Design review of a nanobody against a DUF4387 domain protein

The target is a DUF4387 domain-containing protein from Pseudomonadota, and the sequence used may be just one domain of it.

Target sequence: MTKLGDVVERIRSKNAGPFWITVDIFCGDLEVFNLVRNTVTIPLVLQLTKVPIEALKRFELEDLMVVKFSFHRQEIQGSRGDRDMHGAQIANLFLELNIKVLV

Starting nanobody: QVQLVESGGGLVQAGGSLRLSCGASGTLSNLLFEGWYRQASGKQRELVASIFSGGNLNYADSVKGRFTISRDNAKNTVYLQMNSLKPEDTAVYYCKALMLGGGPRKKYWGQGTQVTVSS

Structure prediction before any mutation:
């Protein structure tokens, strides 16, 4: 098992207007982008964040080699048993996410 | 300090075979990815075949069924077996390695080996 943060160049969260928080996964290389797009799936992120599927959007920005997730701000407050989830905390969840890169 | 060195290129008749090797001059710890790329004259460099440390393989459509990538961990070497070569496979072939680690990723390129396929 390998941490996503050790595979990608950067993970950043930011506000997207007043109601959404986004997490950008900057893969840095097309090869890593393709790995991430196939391993960091909507089901995995739902399990990680415990938000309802309606509160989550996923985008693949191939030109930028970015996989992006958007969360409705209201729904992230109760995710993962933590009622006070912030953007930095969400980014940390993604950094620590274990993915399989078989040896 | 790691340096990648390709070998095995040369001139070959169409339909022939070549085996490229990419050896590392240093220790490849925390390896994530190795790949073979090629660049034909006047064209962009393109991915030909790749292997992640977990064993996931990828091939360009133009080489599927003809080329095979493999890795010998004991020799710290990645290979590209090229069968049924065509003139359009003529290019300089490069190997690339990506290392694990957040932030600016350590990347290594070889200097390339010429493959020329004559009709």

The site combines helix surfaces with both ends of the chain. It offers acidic side chains (target D6, E9, D29 and E31), hydrophobic ones (target V7, V32 and L35) and a C-terminal tail running from V101 to V103. Residues are numbered sequentially along each chain, with no antibody scheme. Every structure and outcome here is a model's prediction, untested in the laboratory.

Each design applies swaps to the nanobody and is compared with the baseline, the best design up to that point. In the starting baseline, CDR1 and CDR2 meet the target's tail and the region around its E31, while CDR3 reaches its D29 and N-terminal stretch.

The first design is N58F/L100I. Binder N58, in CDR2, has no steady contact, and L100, in CDR3, only grazes target T2, D6 and V7. Computed binding goes up, and both swaps enter the baseline. I100 now packs against target V7, while F58 finds no lasting partner. Isoleucine branches closer to the backbone and may fit this shallow patch better, though the swaps are not tested apart.

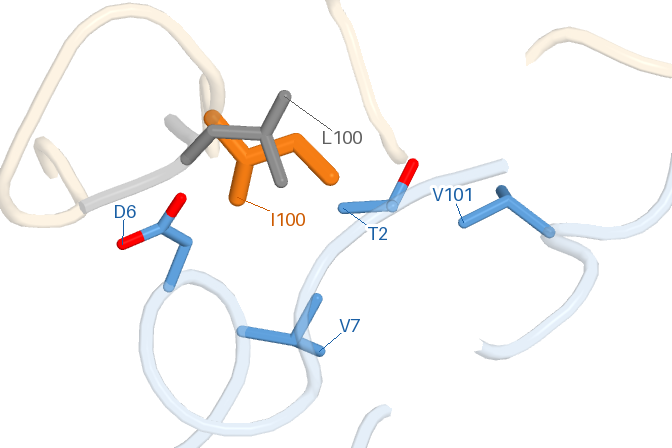
L100I beside target T2, D6, V7 and V101, with the old side chain gray, the new one orange and target residues blue. Each close-up shows one of several predicted models, with close polar atoms joined by dashes; a bond that most other predictions lack is treated as absent in the text.

Next comes G54S/R105S. Binder G54, in CDR2, brushes target L102 and V103. R105, in CDR3, forms a salt bridge with target D29, hydrogen bonds to the backbone of target V7 and C27, and rests on V8 and E9. Computed binding goes down sharply, and the model cannot place the nanobody reliably. Serine has neither arginine's reach nor its charge, a likely cause, although the glycine may matter too.

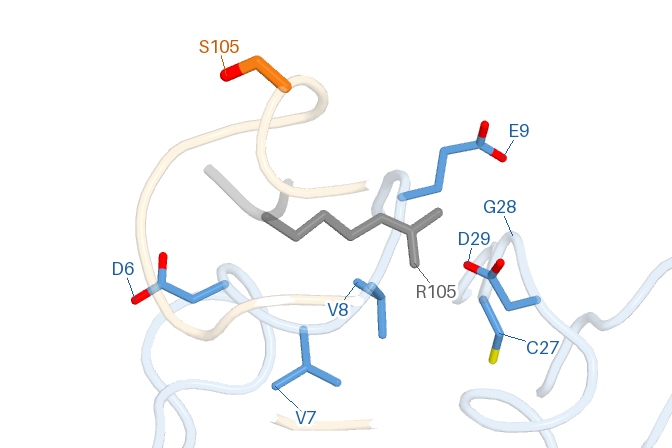
R105S overlaid on the baseline pose, near target V7, E9, C27 and D29.

F33L/R105W changes the same arginine along with binder F33, a CDR1 residue lying against target E31. The result is a large drop in computed binding, with no dependable pose. Tryptophan is bulky but cannot pair with an acid, and leucine lacks the flat face of phenylalanine. Either could be responsible.

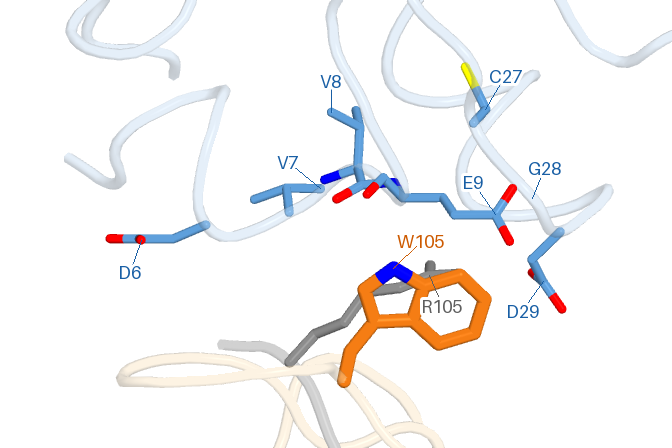
R105W among target V7, E9, C27 and D29.

F33Y/G54T adds a hydroxyl to the ring that lies on target E31 and a branched side chain to the glycine near the target's tail. Computed binding falls far below the baseline, and the placement is uncertain. The hydroxyl may lack room, or the CDR2 turn may need backbone angles that only glycine adopts easily.

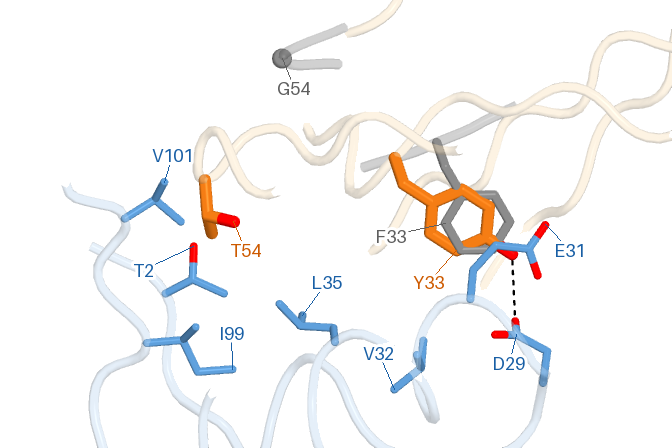
F33Y and G54T with target D29, E31, V32, L35 and V101.

In I100T/R105N, the CDR3 residues that pack on target V7 and pair with target D29 both become small and polar. Computed binding goes down steeply, leaving no trustworthy complex. Threonine keeps the branching with less hydrophobic surface, and asparagine is probably too short to replace arginine's hydrogen bonds.

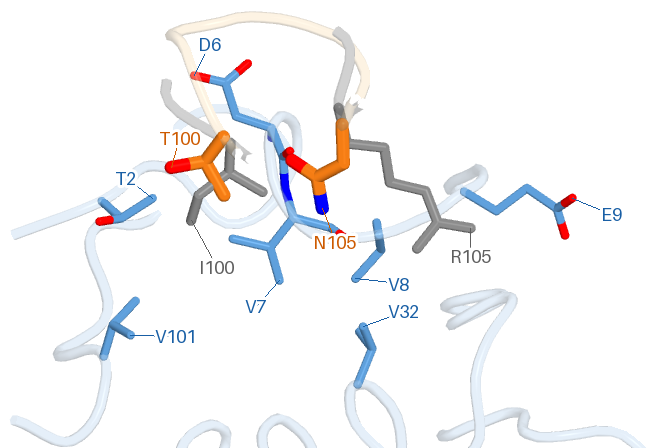
I100T and R105N overlaid on the baseline pose, near target T2, D6, V7 and E9.

L32F/R105V pairs another replacement of that arginine with a change at binder L32, which packs on target V101 from CDR1. This brings a heavy loss in computed binding and no settled pose. Valine's side chain offers neither charge nor hydrogen bonds, which could account for the loss whatever the new ring does.

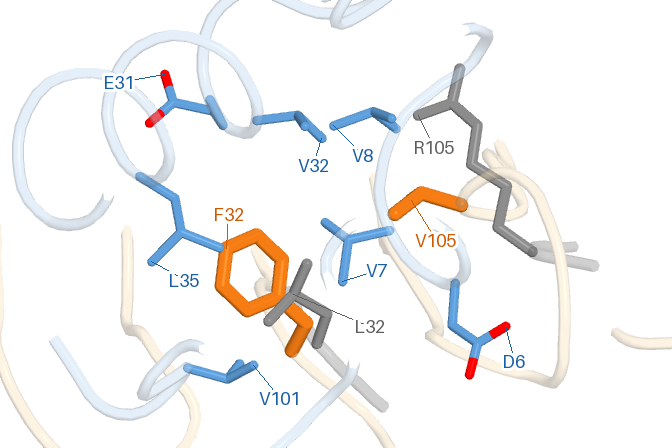
L32F and R105V with target D6, V7, E31, L35 and V101.

L32I/S50K reshapes the leucine on target V101 and replaces binder S50, a CDR2 residue hydrogen bonded to target E31. Computed binding goes down a long way, and the model finds no convincing arrangement. Lysine complements glutamate in charge, but may be too long for a gap that serine already spans. The isoleucine could also fit poorly.

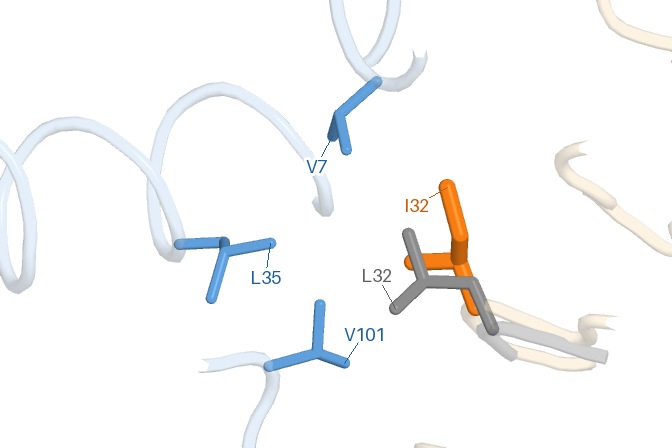
L32I overlaid on the baseline pose, beside target V7, L35 and V101.

G55F/F58L alters CDR2 positions that have no steady hold on the target. Computed binding goes down. F55 packs against target N38 and L58 skims target N34, while binder N56 loses its packing on target L102. The new ring may gain its contact at the cost of the loop's fit to the tail.

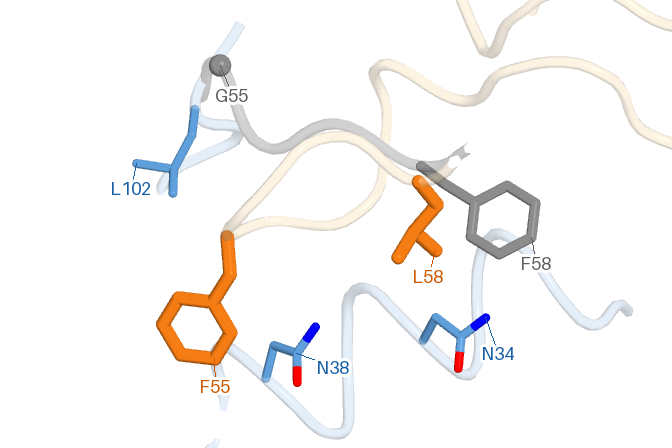
G55F and F58L near target N34, N38 and L102, with the old binder overlaid on the new pose.

G55N/N56H changes that same glycine and its neighbor, the asparagine resting on target L102. Here computed binding drops greatly, with no reliable pose to inspect. Losing glycine's flexibility is a possible cause, as is crowding by histidine.

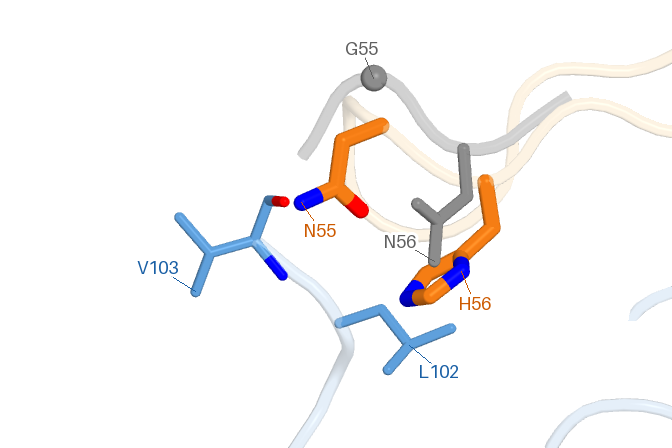
G55N and N56H overlaid on the baseline pose, beside target L102 and V103.

The design F52N/L98I replaces a CDR2 ring that packs on target E31 and a CDR3 leucine in light contact with target V32. Computed binding goes up, and the baseline takes both swaps. I98 packs on target D29, while N52 only brushes target V101 and V103. Binder F33 extends its packing to target V32 and L35, and I100 reaches target T2, although S50 loses its hydrogen bond to target E31. Removing one ring may let the other settle against the helix, but neither swap can be credited alone.

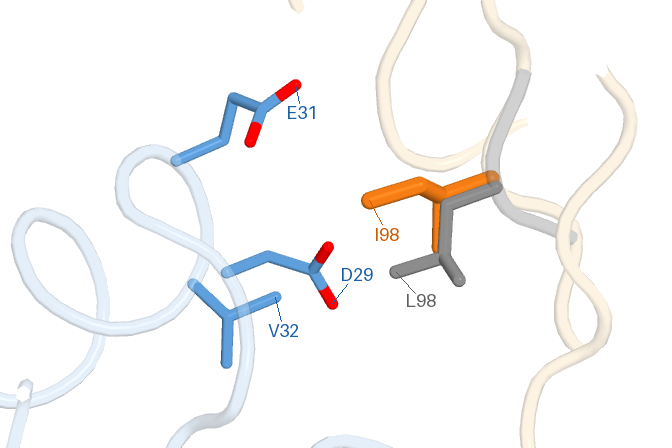
L98I beside target D29, E31 and V32.

S53T/R105Y follows. Binder S53, in CDR2, lightly touches target V101 and L102, and R105 now adds a backbone hydrogen bond with target D6 to its earlier contacts. Computed binding goes down by a wide margin. T53 packs on the tail, and Y105 lies against target V7, G28, D29 and V32 and hydrogen bonds to the G28 backbone. However, the salt bridge from position 105 is gone, and binder F33 leaves target V32 and L35. The added packing apparently cannot make up for these losses.

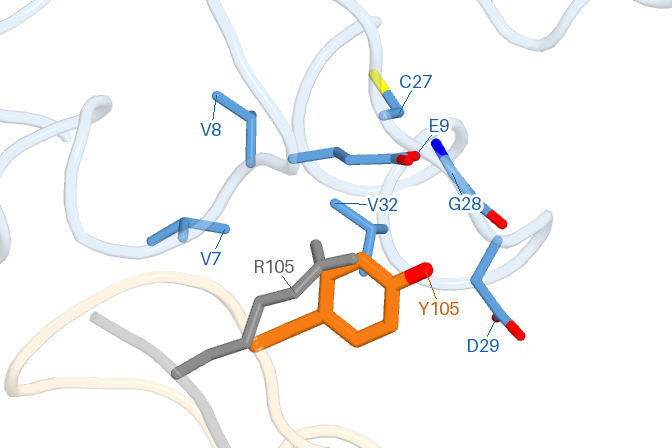
R105Y among target V7, C27, G28, D29 and V32.

N56L/P104Y involves residues at the edge of the interface, with binder N56 grazing target V103 and P104, in CDR3, grazing target D6. There is a large fall in computed binding, and the pose is unresolved. Such faint contacts do not explain the result, so a change in loop shape is only a guess.

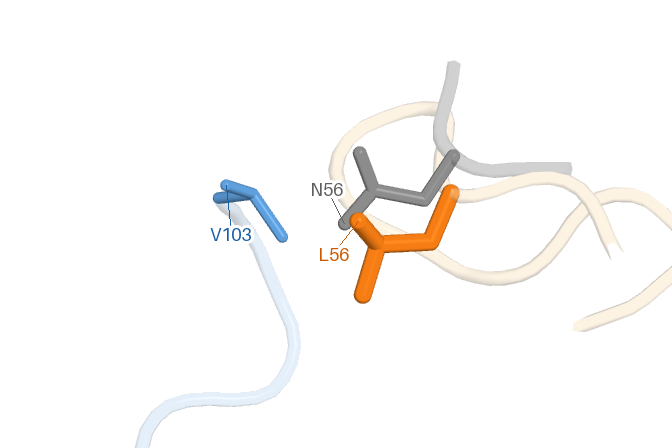
N56L overlaid on the baseline pose, next to target V103.

F33L/F58Y trims the ring now packed on target E31, V32 and L35, and adds a hydroxyl to binder F58, which skims target L30 and N34. Computed binding goes down markedly, without a dependable placement. F33 is much more involved in the interface, making its replacement the likelier cause.

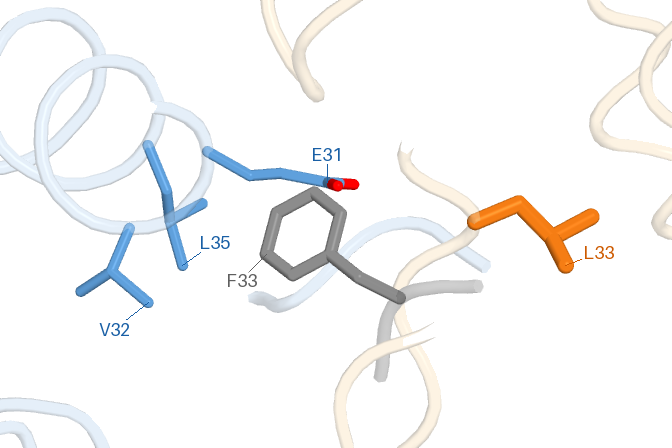
F33L beside target E31, V32 and L35.

G103A/R105F changes a CDR3 glycine in slight contact with target D6 and the arginine paired with target D29. Computed binding ends up far lower, and the model settles on no firm pose. Phenylalanine can supply neither the salt bridge nor the side-chain hydrogen bonds, and alanine may also restrict the loop.

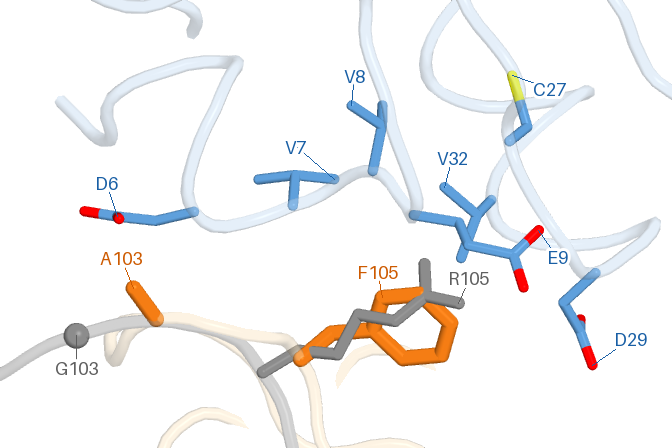
G103A and R105F with target D6, V7, C27 and D29.

N56D/R105K makes conservative swaps at the asparagine near target V103 and the same arginine. Computed binding goes down. K105 keeps the salt bridge to target D29 and the hydrogen bonds to the V7 and C27 backbone, but packs on target V7 in place of V8 and E9. D56 packs on target V103 and hydrogen bonds to its backbone. Retaining positive charge may be why the loss is milder than with neutral residues at 105. The shortfall could reflect lysine's smaller head group or the added acid.

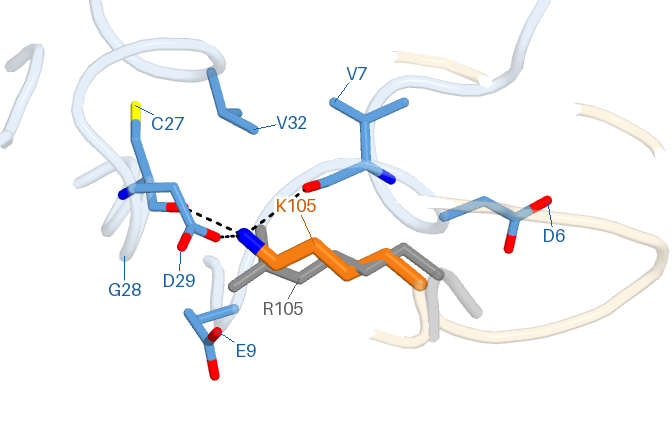
R105K among target V7, E9, C27 and D29.

L32F/I100A enlarges the leucine on target V101 and shortens the isoleucine on target T2, D6 and V7. Computed binding suffers a steep decline, with no credible pose. Alanine probably leaves the patch around target V7 uncovered, while phenylalanine may crowd the tail.

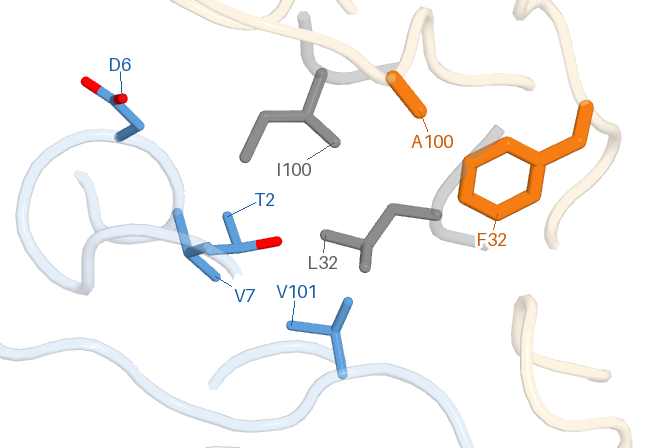
L32F and I100A overlaid on the baseline pose, near target T2, D6, V7 and V101.

F33H/P104F swaps the ring on target E31, V32 and L35 and the proline near target D6. Computed binding goes down substantially, and the complex is poorly defined. Histidine is smaller and more polar than phenylalanine, so it may suit this partly hydrophobic surface less well. The ring at 104 could contribute too.

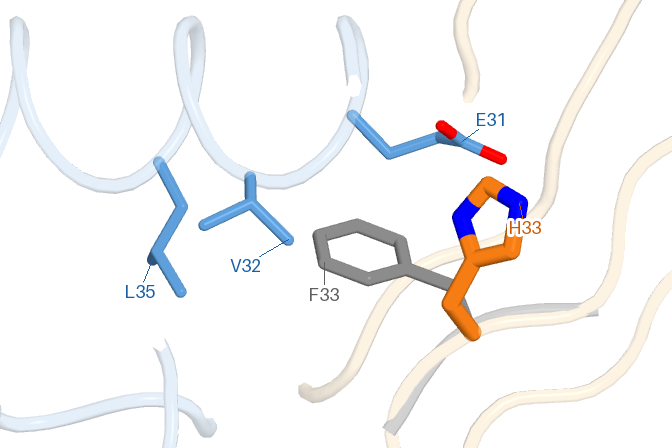
F33H overlaid on the baseline pose, beside target E31, V32 and L35.

F58D/P104R puts charges where binder F58 skims target L30 and N34 and P104 skims target D6. Computed binding goes up, and this design becomes the baseline. D58 has no steady contact and R104 only grazes target D6, but the pose shifts. Binder N30 and L31, in CDR1, form backbone hydrogen bonds with target V103 and L102 respectively, and L31 also packs on L102. Meanwhile binder L32 leaves target V101, and F33 leaves target V32 and L35. The gain may come from this new pairing with the tail, though the contacts do not show how either swap brings it about.

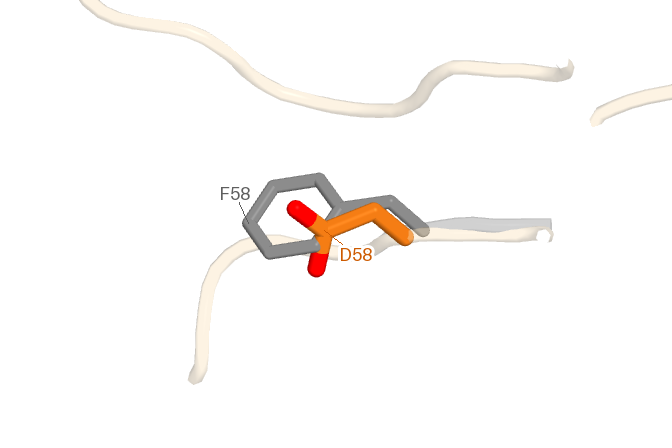
F58D with the old binder overlaid on the new pose and no target residue close enough to draw.

I100L/G103P restores leucine where isoleucine packs on target T2, D6 and V7, and stiffens the glycine position near target D6. Computed binding goes down sharply. L100 keeps target D6 and V7 but loses T2, and P103 just brushes target G5 and D6. The pose shifts again: binder L32 and F33 regain their earlier packing, while N30 and L31 lose their backbone bonds to the tail. This supports the value of that pairing, without showing which swap disrupts it.

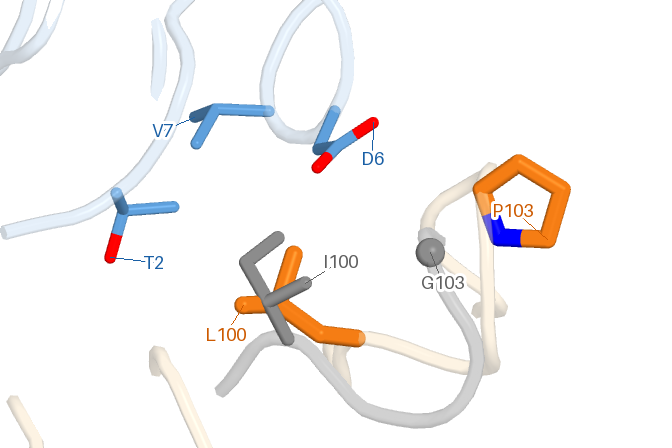
I100L and G103P beside target T2, D6 and V7.

The best design overall is the baseline reached with F58D/P104R, which differs from the start by F52N/N58D/L98I/L100I/P104R. Its computed binding is far above the starting level, and its interface is predicted with confidence.

Final nanobody: QVQLVESGGGLVQAGGSLRLSCGASGTLSNLLFEGWYRQASGKQRELVASINSGGNLDYADSVKGRFTISRDNAKNTVYLQMNSLKPEDTAVYYCKAIMIGGGRRKKYWGQGTQVTVSS

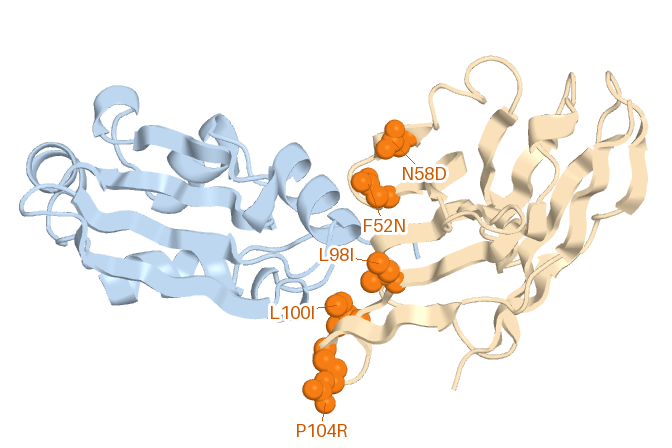
The whole final complex, with the target pale blue, the binder pale orange and side chains that differ from the start as orange spheres.

For this target, the predictions favor positive charge facing the acidic pair, with binder R105 and K107 on target D29 and K96 on target E31. Arginine is preferred at 105, where it also hydrogen bonds to the backbone of target V7 and C27. Around these charges they favor a close hydrophobic fit: binder I100 on target T2, D6 and V7, L32 on target V7 and L35, and F33 and I98 on target E31, which also accepts a hydrogen bond from binder Y37. At the tail they favor backbone pairing of binder N30 and L31 with target L102 and V103. Small polar residues suit CDR2, with N52 on target L35, S53 by target K100 and V101, and N56 on target N38.

The predictions argue against neutral residues at binder 105, smaller side chains at 100, and replacing L32, F33 or the glycines at 54, 55 and 103. Because every swap came with a partner, these warnings rest on recurring patterns, and the cost of any single swap remains uncertain.